# Fitting a nanobody to a YafQ family toxin

A surface that mixes charged and nonpolar side chains poses a chemical problem: a binder has to cover the greasy parts without stripping water from polar groups and leaving them unpaired. This site on a type II toxin-antitoxin system YafQ family toxin from Cupriavidus was such a surface, assembled from helices, strand residues and loops.

Target sequence: MRMIEPTSQFRRDYKRELKGPYRLALQGQENELSAIIELLACDEALPARCRDHGLGGALRDCRDCHVRPDLLLIYRKPDAGTLQLIRLGSHSELGF

Starting nanobody (VHH) sequence: EVQLVESGGGLVQPGGSLRLSCAASGFTFSSYNMSWVRQAPGKGLEWVSYITAYLGGKNYADSVKGRFTISRDNSKNTLYLQMNSLRAEDTASYYCARIDIFEPGLDVWGQGTLVTVSS

Modelled complex:
Amino acid sequence: MRMIEPTSQFRRDYKRELKGPYRLALQGQENELSAIIELLACDEALPARCRDHGLGGALRDCRDCHVRPDLLLIYRKPDAGTLQLIRLGSHSELGF
Amino acid sequence: EVQLVESGGGLVQPGGSLRLSCAASGFTFSSYNMSWVRQAPGKGLEWVSYITAYLGGKNYADSVKGRFTISRDNSKNTLYLQMNSLRAEDTASYYCARIDIFEPGLDVWGQGTLVTVSS
Repeated sequence: MRMIEPTSQFRRDYKRELKGPYRLALQGQENELSAIIELLACDEALPARCRDHGLGGALRDCRDCHVRPDLLLIYRKPDAGTLQLIRLGSHSELGF
Repeated sequence: EVQLVESGGGLVQPGGSLRLSCAASGFTFSSYNMSWVRQAPGKGLEWVSYITAYLGGKNYADSVKGRFTISRDNSKNTLYLQMNSLRAEDTASYYCARIDIFEPGLDVWGQGTLVTVSS
């Protein structure tokens, strides 16, 4: 399993989203975010509903997956042993 | 209050085996990633192993791969480390840790249990 490395911006995004409409998916035993992060850290396939896909342009080394339909996790795997958590937020919050 | 209590340490001969336990209380054990960390006498902390909350994904330091096995029993709120083929360099205090990947300043540690590998 990979070492999980949240960025400072991800931690700010997380704290913001704990006050938002998706807060129940981010805490407690029904924490969908933590379940998805575990799958990614173990290099397991994500459920089809997450629509996991690569990004292009300046973000070509990053991937986007949906924790909820309008709650995106932006992440990257910069080497074989690392999972970086880059951003968390809605399409509008992240500028998509 | 959050508590982690390690046990099962002791004196063992090289090539021997030992199982460490960590009893957890004061939090929802099944929701947290857990780790073993060790400190040899006069040395710094060395991460040993990690197990995830939901999928039970495991990782190990290269120095212990193939010899040590991390596991958890969520029904007993207990973390385990099975240590096989023990070597003198495995002599250390072993600590159980609760890991918070979102807020790293909230990690919780136990008091440690001493493992001595000697003839």

All structures and binding effects described here were computed, not measured. Residues are numbered sequentially along each chain, without an antibody numbering scheme. Each variant was made from the best design so far, called the parent, and compared with it. The starting nanobody could not be placed reliably on the target.

## The CDR2 and CDR3 loops

Changing P to E at position 104, in CDR3, reduced predicted binding. A rigid ring gave way to a flexible, negatively charged side chain, but neither design had a dependable pose, so no contact could explain the loss. The starting sequence remained the parent.

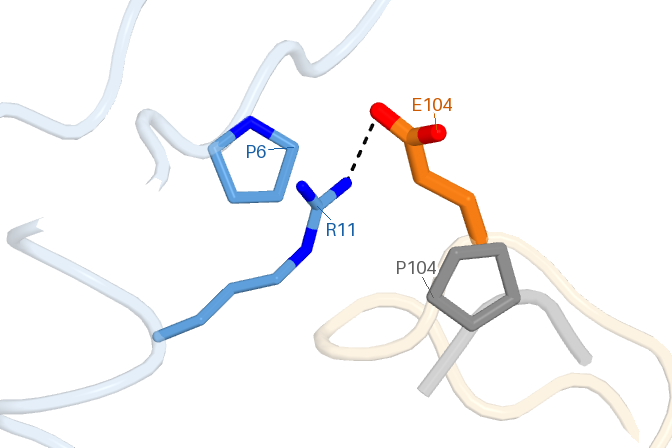
P to E at position 104, with the old side chain in gray, the new one in orange and target residues P6 and R11 in blue. Throughout, dashed lines are the polar contacts of just the one model drawn; a bond that most other predictions lack is treated as absent in the text.

With N to Y at position 59, in CDR2, predicted binding was essentially unchanged. The placement remained too uncertain to say what the aromatic ring touched, and N59 stayed.

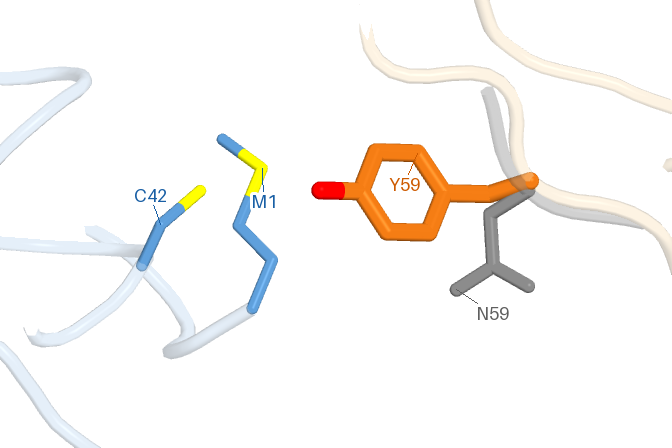
N to Y at position 59 near target M1 and C42, with the old binder laid onto the new pose.

The next variant combined Y to L at position 50 with Y to F at position 54, both in CDR2, and predicted affinity increased. A credible pose now emerged. Binder F54 lay against target N31, S34, A35 and E38, with a backbone hydrogen bond to E38, while binder L50 only grazed target M1. Both changes removed a hydroxyl and may have made the surface easier to bury, but their contributions could not be separated. Both were carried forward.

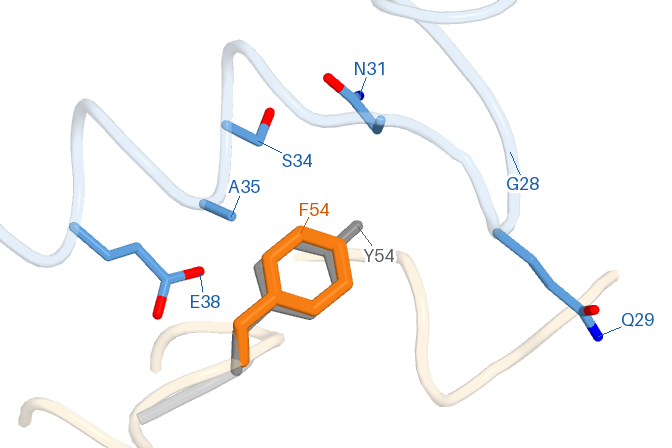
Y to F at position 54, shown with target G28, Q29, N31, S34, A35 and E38.

## CDR3 and the helix around target Y14

Predicted binding improved with E to L at position 103. Both side chains rested against target Y14 and K15, so the difference probably lay in the quality of that contact. Leucine can cover a tyrosine ring and the hydrocarbon part of a lysine without the cost of dehydrating a carboxylate, which apparently outweighed any attraction between glutamate and K15. L103 joined the parent.

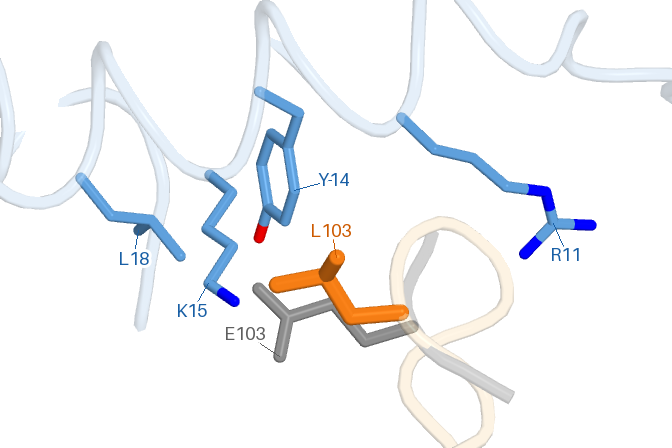
E to L at position 103 beside target R11, Y14, K15 and L18.

Next door, F to V at position 102 increased predicted affinity. The phenylalanine had reached target F10, Y14, I37 and L85. Valine sat against F10, R11 and Y14 and kept the backbone hydrogen bond to R11. Binder L103 gained contact with R11, although binder I101 lost its backbone hydrogen bond to that residue. The smaller side chain may have let the loop settle more comfortably against the helix, and it was kept.

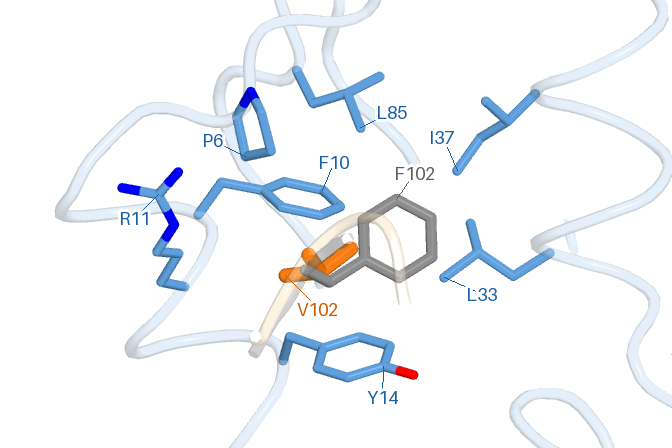
F to V at position 102 among target F10, R11, Y14, I37 and L85.

## Around target I37 and E38

In CDR2, A to P at position 53 improved predicted binding and gave a new parent. Alanine had made a backbone hydrogen bond to target E38, which proline only brushed. However, binder G56 gained a backbone hydrogen bond to E38 and binder Y32 met target G28, while F54 lost contact with target S34. Proline restricts the backbone, so it plausibly held the loop in a shape suited to the glutamate.

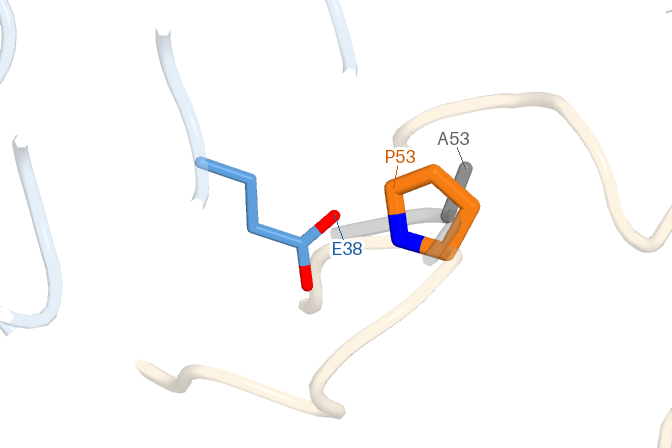
A to P at position 53, shown with target E38.

In CDR3, I to P at position 101 sharply decreased predicted affinity. Isoleucine had leaned on I4 in a target strand, whereas proline made only glancing contact with target Y14, S34 and I37. Binder Y32 also lost target G28, and binder N59 lost target M3. The ring probably removed a useful nonpolar contact and distorted the loop as well. I101 was retained.

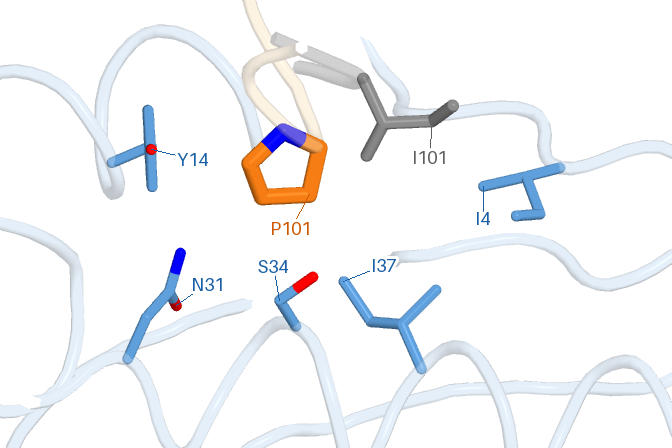
I to P at position 101, with target I4, Y14, S34 and I37.

Pairing F to R at position 54 with V to F at position 102 left predicted binding about the same. R54 added a hydrogen bond to target S34 and a salt bridge with E38, while F102 extended to target L33, I37 and L85 but no longer lay against R11. Binder P53 and P104 gained packing on E38 and R11 respectively, but the hydrogen bonds from binder G56 to E38 and binder D100 to target Y14 disappeared. This variant alone could not distinguish two neutral changes from two opposing ones, and the parent stood.

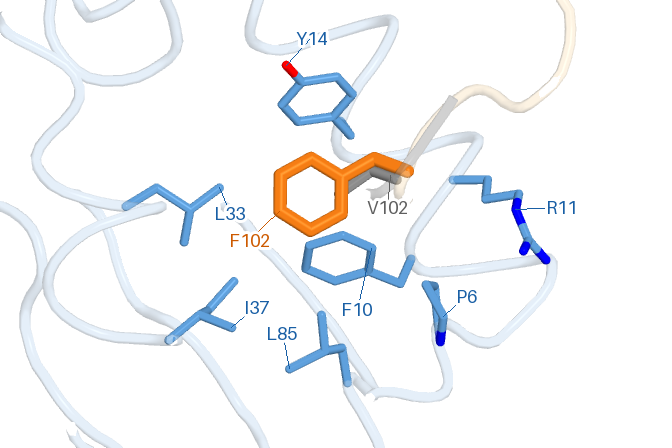
V to F at position 102, surrounded by target F10, R11, Y14, L33, I37 and L85.

## The target's N-terminal segment and neighbouring helices

Predicted affinity decreased with N to I at position 59. Asparagine had hydrogen-bonded to the backbone of target M1 and touched both M1 and M3. Isoleucine kept only the packing on M1, and renewed contact between binder F54 and target S34 did not compensate. Even beside methionines, a polar group able to pair with the backbone seemed more useful than extra hydrocarbon, so N59 stayed.

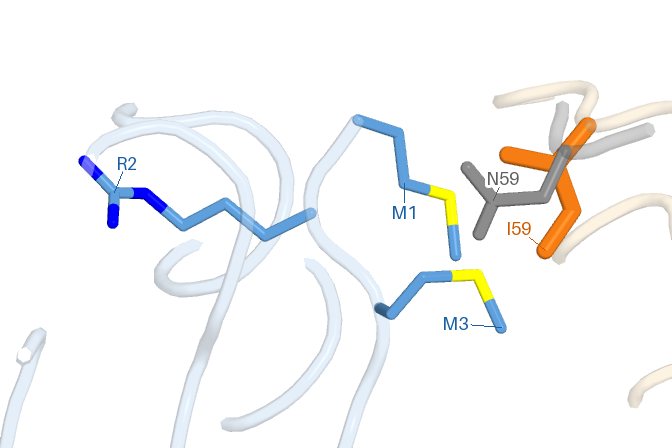
N to I at position 59 next to target M1, R2 and M3.

Changing I to T at position 101 greatly reduced predicted binding. Threonine still touched target I4 and also reached I37, but binder L103 lost target R11 and binder Y32 lost target G28. Although branched like isoleucine, threonine is smaller and brings a hydroxyl, probably a poor match for these nonpolar neighbours. The change was dropped.

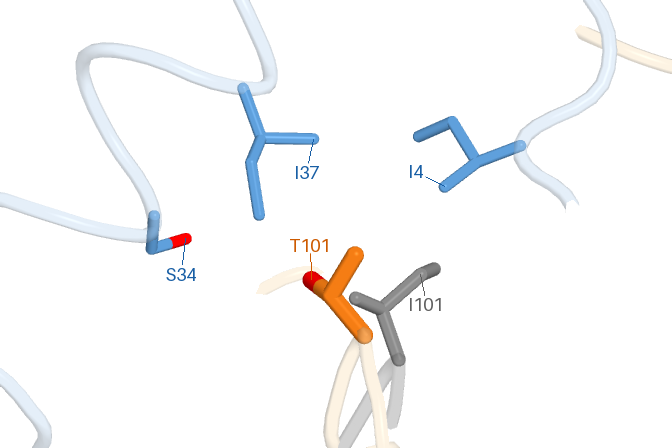
I to T at position 101, shown with target I4, S34 and I37.

G to L at position 57, in CDR2, lowered predicted affinity and was not kept. Glycine had skimmed target M1, E38 and C42, and leucine made only slight contact with M1 and C42. Nearby, binder L55 lost target L39 and G56 lost its backbone hydrogen bond to E38. Farther off, binder Y32 shifted from target G28 to Q27, and I101 gained target I37. Glycine's backbone freedom may have been needed for the CDR2 turn.

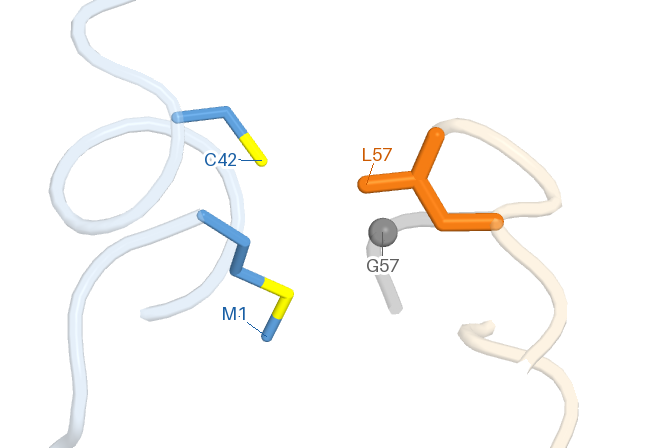
G to L at position 57 near target M1 and C42.

A large decrease in predicted affinity followed L to Q at position 103. Leucine had spanned target R11, Y14 and K15, whereas glutamine engaged only Y14, through packing and a hydrogen bond. Binder D100 lost both its hydrogen bond and its packing with that tyrosine, and CDR1 contacts shifted. The amide seemed merely to replace an existing polar interaction while giving up nonpolar coverage. L103 remained.

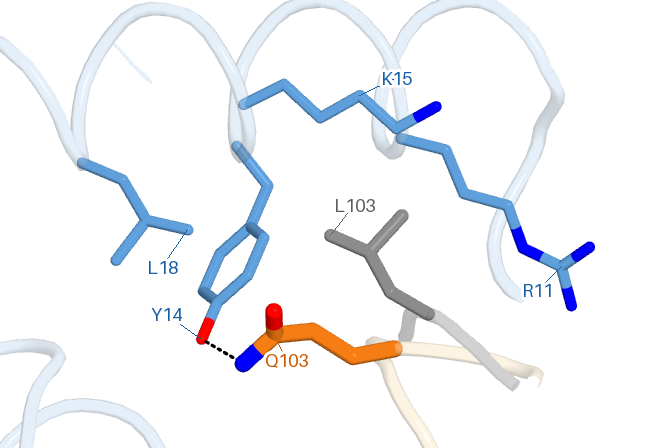
L to Q at position 103 alongside target R11, Y14, K15 and L18.

## CDR2 along the helix bearing target E38

Together, F to Y at position 54 and N to I at position 59 reduced predicted binding. Tyrosine reproduced the contacts of phenylalanine with target A35 and E38. I59 touched both target M1 and M3 this time, but again lacked the hydrogen bond to M1. Since I59 had been unfavourable alone, it was the likelier cause, leaving the effect of tyrosine unresolved. Neither change was adopted.

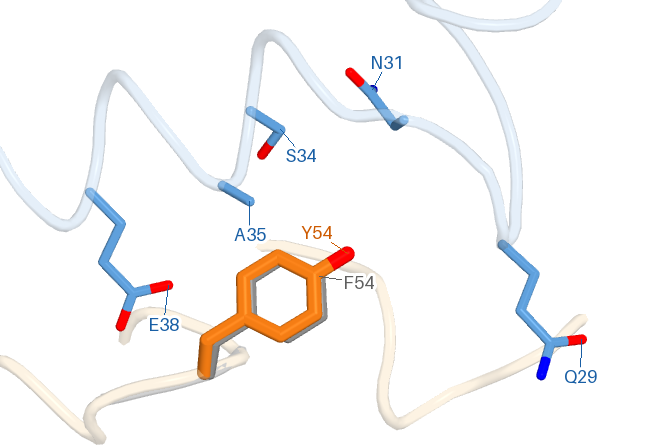
F to Y at position 54, with target Q29, N31, S34, A35 and E38.

Combining L to I at position 55 with N to Y at position 59 decreased predicted affinity. I55 preserved the contacts of leucine with target E38, L39 and C42, but Y59 lost the hydrogen bond to M1 and the contact with M3. Among other shifts, binder T52 left target M1, and I101 moved from target I4 to I37. The missing hydrogen bond was again a plausible cause, though a cost from I55 could not be excluded. The parent was retained.

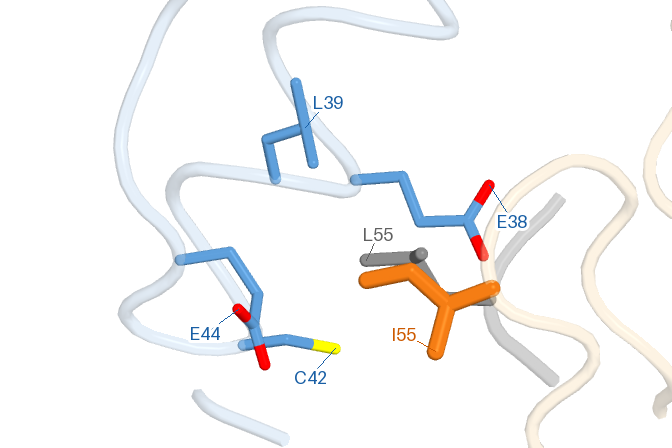
L to I at position 55 beside target E38, L39, C42 and E44.

On its own, F to R at position 54 improved predicted binding. Arginine kept the packing on target A35 and E38 and the backbone hydrogen bond, and added a hydrogen bond to S34 and a salt bridge with E38. Its long stem could stand in for the ring while its charged tip paired with polar neighbours. This apparently outweighed losing the contact of binder Y32 with target G28 and the G56 hydrogen bond to E38. R54 was carried forward, and the result suggested that F102 had cancelled its benefit in the earlier pair.

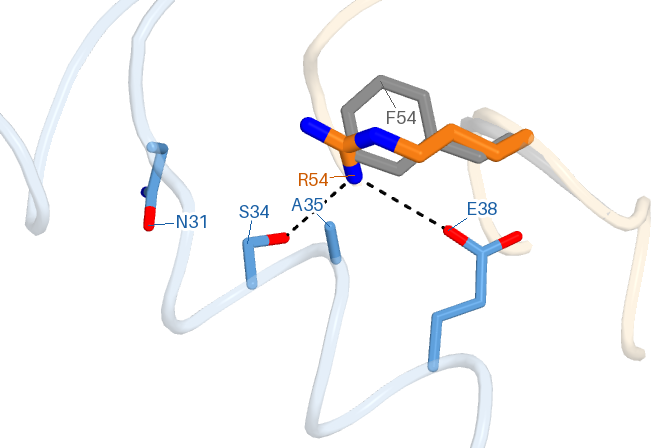
F to R at position 54, shown with target N31, S34, A35 and E38.

## CDR3 near target I4 and R11

Predicted binding was strongly reduced by I to F at position 101. The ring touched target I4 and I37, but binder D100 lost its hydrogen bond to target Y14 and L103 lost target R11. The extra bulk probably displaced neighbouring loop residues. Taken with proline and threonine, this suggested that shape mattered here as well as hydrophobicity, and I101 stayed.

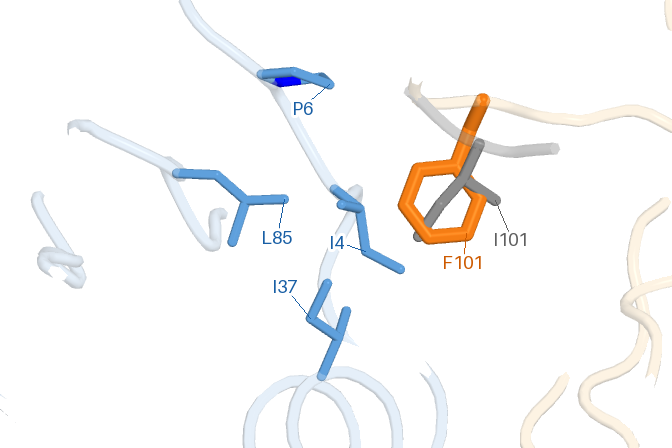
I to F at position 101 among target I4, P6, I37 and L85.

With G to E at position 105, predicted affinity decreased steeply. Glycine had made no consistent target contact, and glutamate formed a salt bridge with target R11. Some packing was gained elsewhere, but binder V102 lost its backbone hydrogen bond to R11, D100 lost its hydrogen bond to target Y14, and N59 lost target M3. The new charge pair, or the loss of glycine's flexibility, may have pulled CDR3 out of position. The change was discarded.

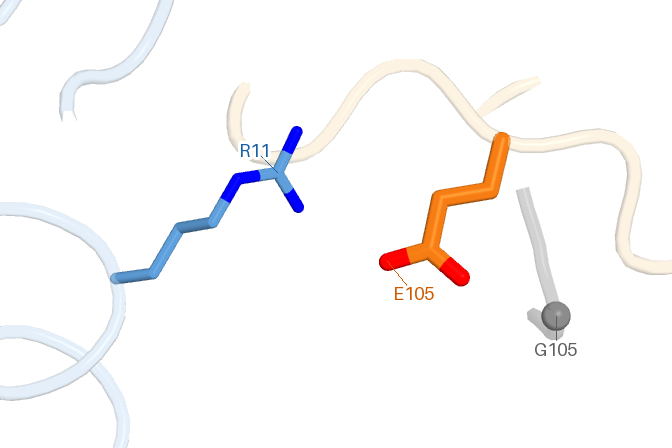
G to E at position 105 near target R11, with the old binder laid onto the new pose.

## The whole interface

The best design carried Y to L at position 50, A to P at position 53, Y to R at position 54 (by way of F), F to V at position 102 and E to L at position 103. Its predicted binding was greatly improved over the start, and its interface was modelled with confidence.

Final sequence: EVQLVESGGGLVQPGGSLRLSCAASGFTFSSYNMSWVRQAPGKGLEWVSLITPRLGGKNYADSVKGRFTISRDNSKNTLYLQMNSLRAEDTASYYCARIDIVLPGLDVWGQGTLVTVSS

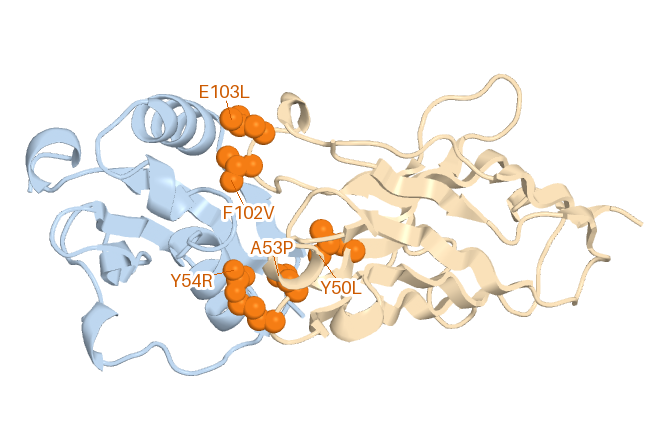
The final complex, with the target in pale blue, the binder in pale orange and side chains that differ from the start as orange spheres.

In CDR2, the predictions favoured a loop organised around target E38. Binder T52 hydrogen-bonded to it, rigid P53 lay against it, R54 supplied a complementary charge, and L55 added a backbone hydrogen bond while covering target L39 and C42. Small polar side chains served on either side, with binder N59 pairing with the backbone of target M1, and T28 in CDR1, which was never varied, with target Q29.

In CDR3, they favoured aliphatic side chains of the appropriate size: I101 against target I4, V102 against F10, R11 and Y14, and L103 across R11, Y14 and K15, with binder D100 hydrogen-bonded to Y14. They argued against aromatic bulk at binder positions 101 and 102, polar side chains at 101 and 103, proline at 101, hydrophobic replacements for N59, and the larger residues tried in place of G57 and G105. A new hydrogen bond or salt bridge was not enough to raise predicted affinity when it came at the expense of the existing CDR3 contacts.